How do you get a protein to grip a surface where acidic side chains sit among aromatic rings? Charged groups give up their water reluctantly, rings tend to favor burial, and a binder has to negotiate with both. That was the problem this site on DNMP kinase posed for a helical minibinder of 90 residues.

The target sequence was: MQIVGLTGLPRSGKDTLANLMVARHSWIRMAYAEPLYEEVAEAFGVTVVQLLSNEWKTQPQARLVIDRCTDKEFFDVFEKAMDGDCLYRYNTSRTILQLWGTEYRRLSCRQSYWTEKMEQRIMEAYHNGHSRIVVSDVRVFLDGQGQPVYDEFECLDSLAFELGGSMKLVEVLREGTTSNGHSSDSRFPDHLIYAKLNNNRTPEELFFQAGKMGIVT

The starting binder was: MSASERWIRGIRQQLEKLRGASDLREKLRYVRAIRRARRNPRFRAALAADSDDDSDEILSELDRGLEDGIRSAASSPEELRFLLEMAERA

Co-folded model of the target and the binder:
């Protein structure tokens, strides 16, 4: 099993590289965020496409009201933890995804919730005869004490070893991208990074770098 | 093959790569990868489940194997000291 994890700031070109790996070398593309979007879409009766849109990420939506959520456990978490007015506010998809991903699933259910979902998907792909997986959204989180948590990296590294292969963490860089200071924008330490690729020219040149570094073989 | 046996096979494959490496960056990557696997809680749990009475002996054998692999791969006394130091860090 070969696993490539992509990390980098939003709009750095991680998806561009992942799509080329799928198209040219038969890699299976996955993302940690995929089950998160699916759960939220179902619970609010909306689509993943709507949740991904820039409009919904930046502008509060009438359909994203906690009181209308069909997941009773999510509702109960925020009823107890927040004032009652927050249950009726319009929220952006960014806000709901953060609350669902972190406060609900990681903190109120278990820290390993999303890594367990990824493990299940990788194990399924392995049993179906796939041996090449690219995960497009490997992140660093900060705990309540500001210390880095590398659980998404450690999940992939552990699975790759267990399945008789290796994991390569690849950082994709693009000029003009900036961090918003959020914990999800934290960078991995250099000693965990297999290669850094620069996405400042064409997708073809990005993919050529990946080939030269032995990432896509 | 048991889960612990798959982990051990993976570690031994990295040791073979370490012995064949000529570049210091490659050597360091293999040393760090072996160290992460050796200390991984999932490996520790699999080993305890599969070989409870033998776990400490198996871990000691892997630790000796890493040290021997580093001694075989190092191209100078300075590189040897550096790689051994990196293998001991948490």
């Amino acid at each position: 099993m070969q696993i490539v994890g992509l990390t980098g700031l939003p709009r750095s070109g991680k998806d561009t590289l992942a799509n080329l790996m799928v198209a040219r070398h038969s890699w299976i593309r996955m993302a940690y965020a995929e089950p998160l979007y699916e759960e939220v879409a179902e619970a609010f009766g909306v689509t993943v496409v709507q949740l991904l849109s820039n409009e919904w990420k930046t502008q509060p939506q009438a359909r994203l009201v906690i009181d209308r959520c069909t997941d009773k456990e999510f509702f109960d978490v925020f009823e107890k933890a927040m004032d009652g007015d927050c249950l009726y506010r319009y929220n952006t998809s960014r806000t709901i995804l953060q609350l669902w991903g972190t406060e609900y699933r990681r903190l109120s259910c278990r820290q390993s919730y999303w890594t367990e979902k990824m493990e299940q998907r990788i194990m399924e792909a392995y049993h179906n005869g796939h041996s090449r997986i690219v995960v497009s959204d490997v992140r660093v989180f900060l705990d309540g004490q500001g210390q880095p948590v590398y659980d998404e990296f450690e999940c992939l590294d552990s699975l790759a070893f267990e399945l008789g292969g290796s994991m390569k963490l690849v950082e994709v860089l693009r000029e003009g991208t900036t961090s918003n200071g959020h914990s999800s924008d934290s960078r991995f330490p250099d000693h965990l990074i297999y290669a850094k690729l620069n996405n400042n020219r064409t997708p073809e040149e990005l993919f050529f770098q990946a080939g030269k570094m032995g990432i896509v073989t | 093959m048991s889960a612990s046996e798959r982990w051990i096979r993976g570690i031994r494959q990295q040791l073979e790569k370490l012995r064949g490496a000529s570049d210091l960056r490659e050597k360091l990557r293999y040393v760090r990868a072996i160290r992460r696997a050796r200390r991984n809680p999932r490996f520790r749990a699999a080993l305890a489940a599969d070989s409870d009475d033998d776990s400490d002996e198996i871990l000691s054998e892997l630790d000796r194997g890493l040290e021997d692999g580093i001694r075989s791969a190092a191209s100078s006394p300075e590189e040897l000291r550096f790689l051994l130091e990196m293998a001991e860090r948490a």

All structures and outcomes here were computed rather than measured, so real binding may differ. The starting design had no reliably predicted position on the target. Each candidate was made from the running best, and only improvements were carried forward.

The first candidate was G10N+R32Q+R89A, and my guess, from the prediction, was that it greatly strengthened binding. The binder now settled into place, with N10 on helix 1 hydrogen bonding to the backbone of target F161 and G165 and resting against F161 and G164. Glycine has no side chain to do that. Binder Q32 only grazed target H191, and A89 made no lasting contact. The mutations could not be credited separately, and all three were kept.

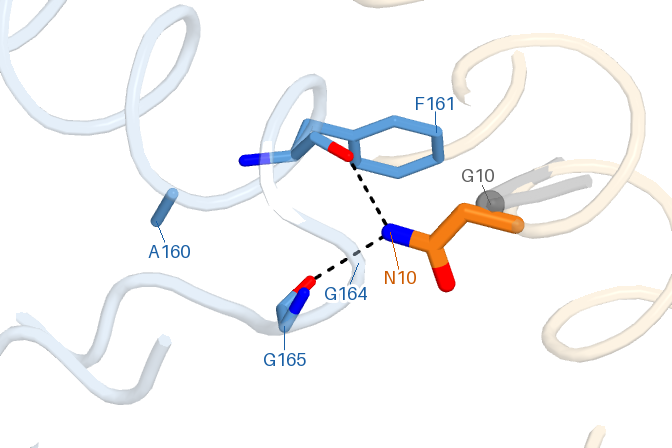
G10N near target F161, G164 and G165, with the old residue gray, the new orange and the target's residues blue. The close-ups each come from a single predicted structure, whose polar contacts are dashed; the description keeps to bonds found in a majority of the models.

Now, when it came to R36V+R42Q, predicted binding got far worse. Binder R36, on helix 2, had lain against target F153 and paired with D157, while R42, on helix 3, had formed salt bridges with target E119 and E162. Removing both positive charges plausibly explained why no convincing complex emerged.

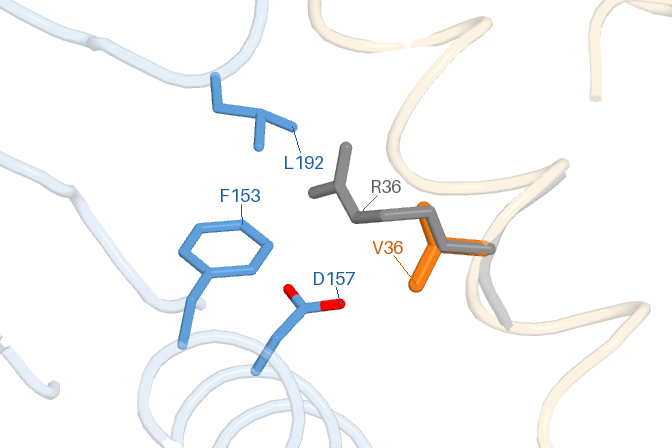
R36V laid onto the earlier pose, beside target F153, D157 and L192.

A33M+R36G left the binder's modelled hold far looser, with no dependable placement. On helix 2, A33 had only brushed target F161. Glycine at binder position 36 gave up the salt bridge to target D157 and may also have destabilized the helix, but this candidate could not separate the two mutations.

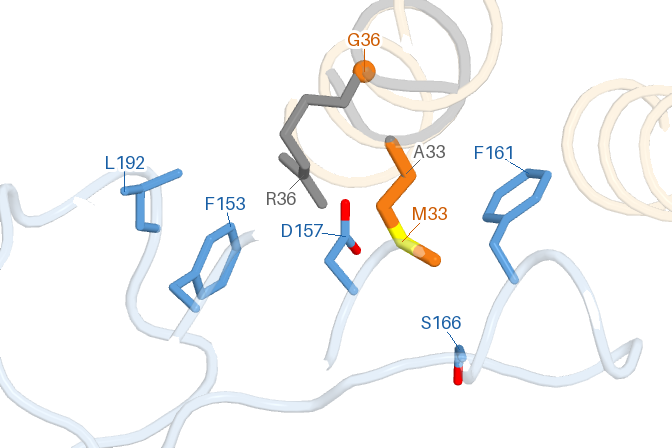
A33M+R36G laid onto the earlier pose, near target F153, D157, F161 and S166.

Binding was evaluated for W7F, which hurt it badly in the prediction. W7, on binder helix 1, had rested against target S158, F161 and E162; with phenylalanine, the binder's position became uncertain. A smaller aromatic ring apparently could not replace the broad indole.

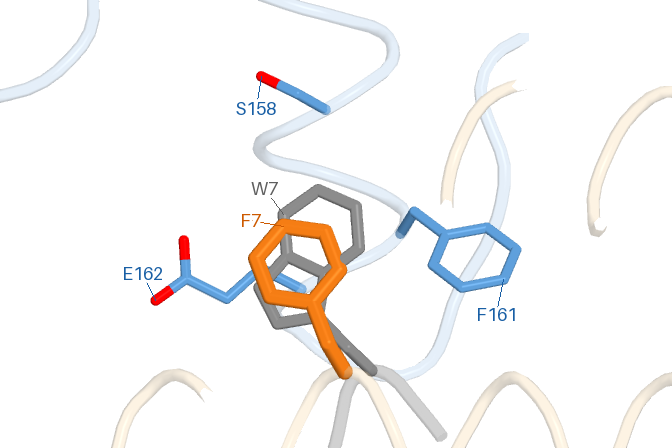
W7F with target S158, F161 and E162.

Relative to the running best, N10Q made the computed interaction weaker. Glutamine still touched target F161 and G164 but lost the backbone hydrogen bonds, probably because its extra methylene put the amide out of register. A new hydrogen bond from binder R29 to the backbone of target Y194 did not compensate.

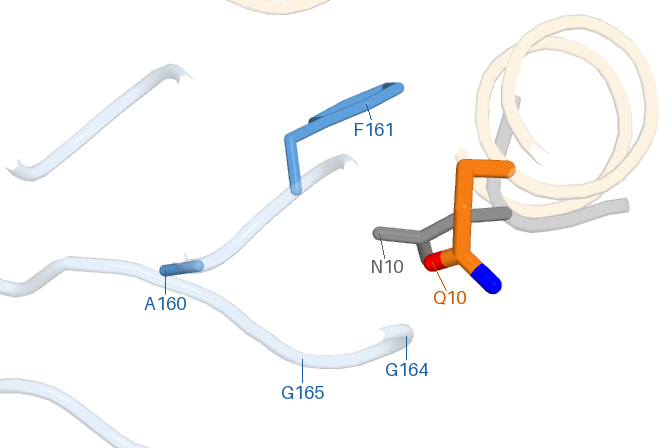
N10Q with target F161, G164 and G165.

For I11L, my guess from the model was stronger binding. Both isomers, on helix 1, sat against target F161, and binder R29 again gained its hydrogen bond to the target Y194 backbone. Leucine generally suits a helix better, but the contacts did not clearly explain the gain. L11 joined the running best.

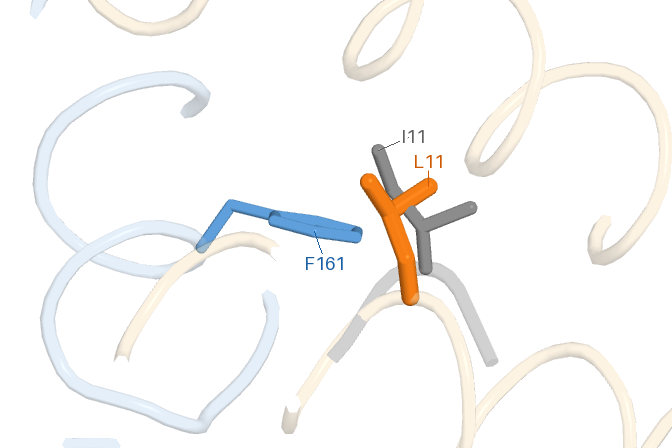
I11L beside target F161.

When it came to R42L, expected binding got much worse. The salt bridges to target E119 and E162 disappeared, and the binder shifted, bringing L42 against target M123, E124 and H127. This single mutation suggested that the arginine's charge helped fix the binder's orientation, a job a hydrocarbon could not do.

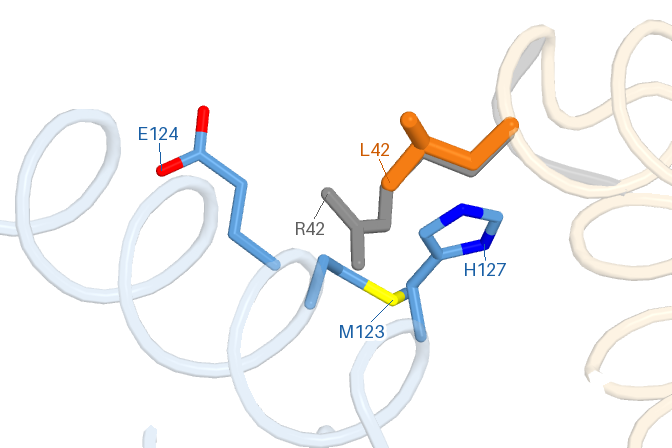
R42L near target M123, E124 and H127, with the old binder laid onto the new pose.

N10Y left the predicted hold much looser than that of the running best, and no clear binding arrangement remained. A bulky ring presumably could neither fit beside target G164 and G165 nor reproduce the asparagine's backbone hydrogen bonds.

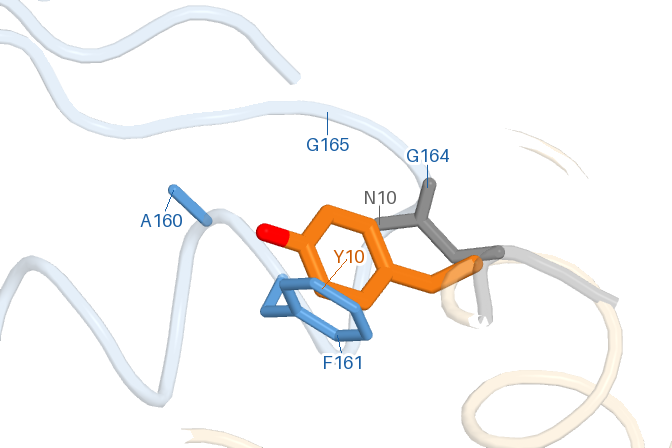
N10Y laid onto the earlier pose, beside target F161, G164 and G165.

Binding was modelled for N10D, which hurt it severely and left the binder without a settled position. Aspartate is nearly the shape of asparagine, so size was an unlikely culprit. More probably, a carboxylate could not donate hydrogen bonds to the backbone carbonyls of target F161 and G165, and its charge was unwelcome near target E162.

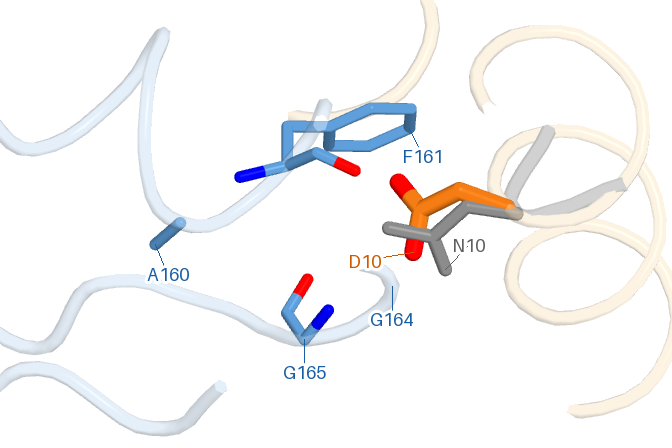
N10D laid onto the earlier pose, beside target F161, G164 and G165.

Relative to the running best, R29S+A33Y+R36N made the predicted interaction far weaker, with no trustworthy pose. Helix 2 lost the arginines that had reached target Y194 and D157, and acquired a large ring where alanine had skimmed target F161. Any of these could have contributed.

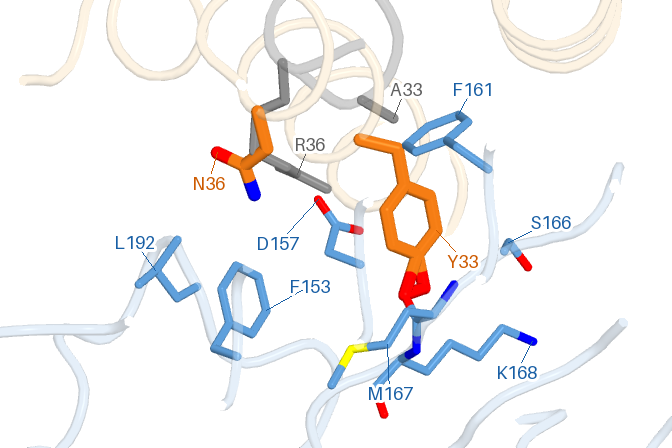
A33Y+R36N amid target F153, D157, F161 and S166.

My guess for N10L+R29L+R36V, going by the computation, was much weaker binding. Hydrocarbons replaced the binder's hydrogen-bonding partners for the backbone of target F161, G165 and Y194, along with its counter-charge for D157. The complex became ill-defined, suggesting that added greasiness could not replace that set of polar contacts.

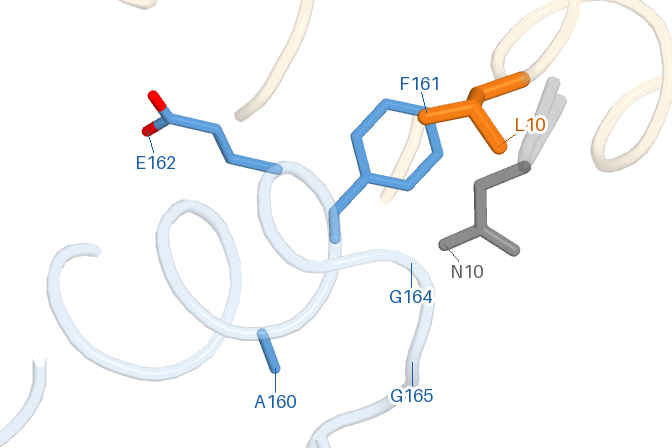
N10L with target F161, E162, G164 and G165.

Now, with A33M alone, predicted binding got better. Where alanine had scarcely reached target F161, the long, flexible methionine lay against both F161 and S166, apparently filling spare room. It was kept. This also pointed to R36G as the likely trouble in A33M+R36G: a useful mutation can hide behind a damaging partner.

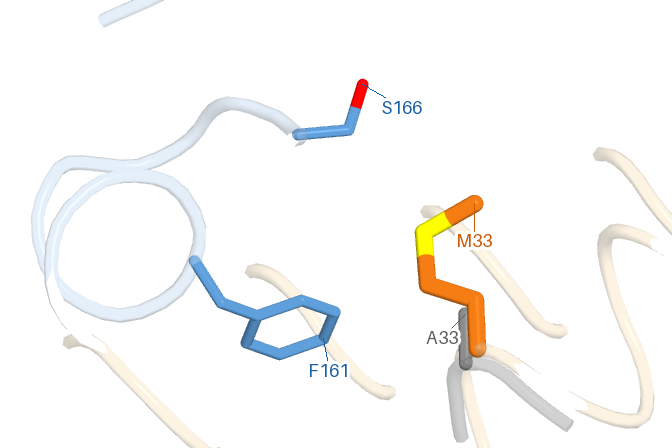
A33M with target F161 and S166.

R29F+R44L left the computed hold tighter and became the running best. Binder F29 gave up the hydrogen bond to the target Y194 backbone but nestled against Y194 and K168, while binder R25 gained a hydrogen bond to Y194 and contact with target M213. Position 44, on helix 3, had no persistent target contact before or after. That made the new ring the likelier contributor, although it was never tested alone.

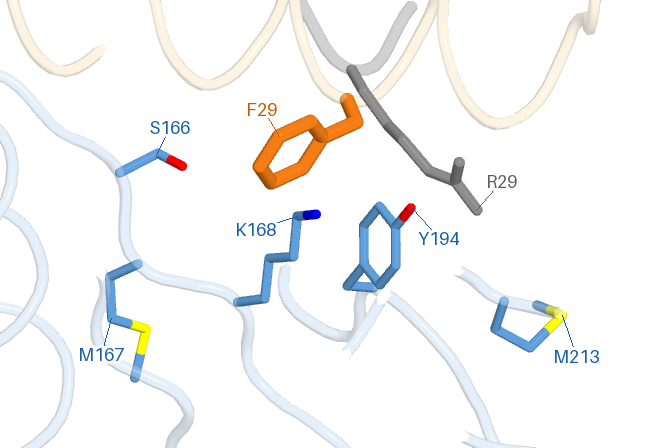
R29F near target K168, Y194 and M213.

Binding was computed for Q32E+R36I, which hurt it greatly. On helix 2, E32 gained a hydrogen bond to target H191, and I36 still touched target F153. But the salt bridge to target D157 was gone, as was the hydrogen bond from binder R25 to target Y194. Keeping the packing without the charge seemed insufficient, though the added glutamate may have shared the blame.

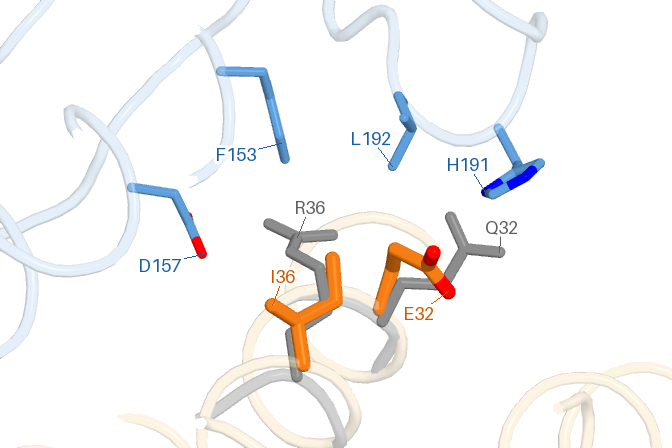
Q32E+R36I with target F153, D157, H191 and L192.

Against the running best, Q32S+R36N made the expected interaction far weaker. Binder S32, like glutamine, hardly met target H191, while N36 lost target F153 and merely grazed D157. Every candidate that replaced R36 fared much worse, which argued for its reach and charge, although it was never mutated alone.

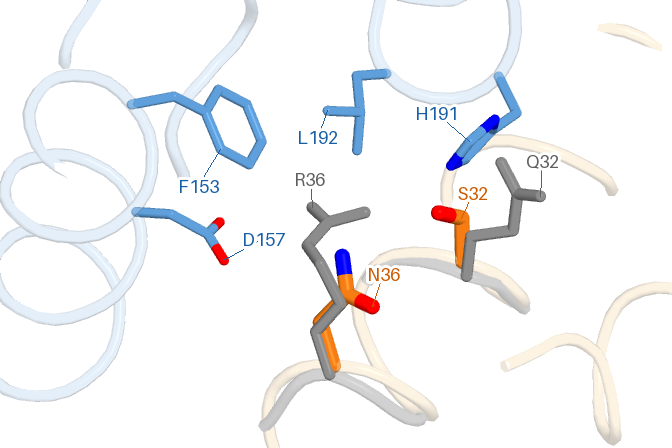
Q32S+R36N with target F153, D157, H191 and L192.

The overall best was therefore G10N+I11L+R29F+R32Q+A33M+R44L+R89A, predicted to bind far better than the start, through a confidently modelled interface.

Its sequence was: MSASERWIRNLRQQLEKLRGASDLREKLFYVQMIRRARRNPRFLAALAADSDDDSDEILSELDRGLEDGIRSAASSPEELRFLLEMAEAA

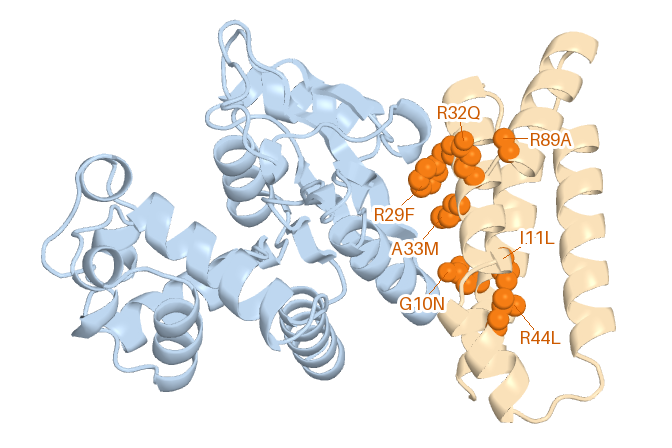
The whole final complex, with the target pale blue, the binder pale orange and side chains that differ from the start as orange spheres.

So what did this target want? The predictions favored a largely hydrophobic cradle around target F161, built from binder W7, L11 and M33, with Q14 and A37 alongside. Next to it, they favored a short, neutral amide at binder position 10, where asparagine could hydrogen bond to the target backbone. Near target Y194, they favored a design with an aromatic ring at binder position 29, supported by R25.

The target's acids were best met by arginines: binder R36 for D157, and R42 for E119 and E162. Binder R6 also paired with target E162, and N40 hydrogen bonded to target S158, though neither was varied. What the predictions argued against was shrinking the ring at binder position 7, making position 10 longer, bulkier or acidic, and trading the arginines at 36 and 42 for neutral side chains.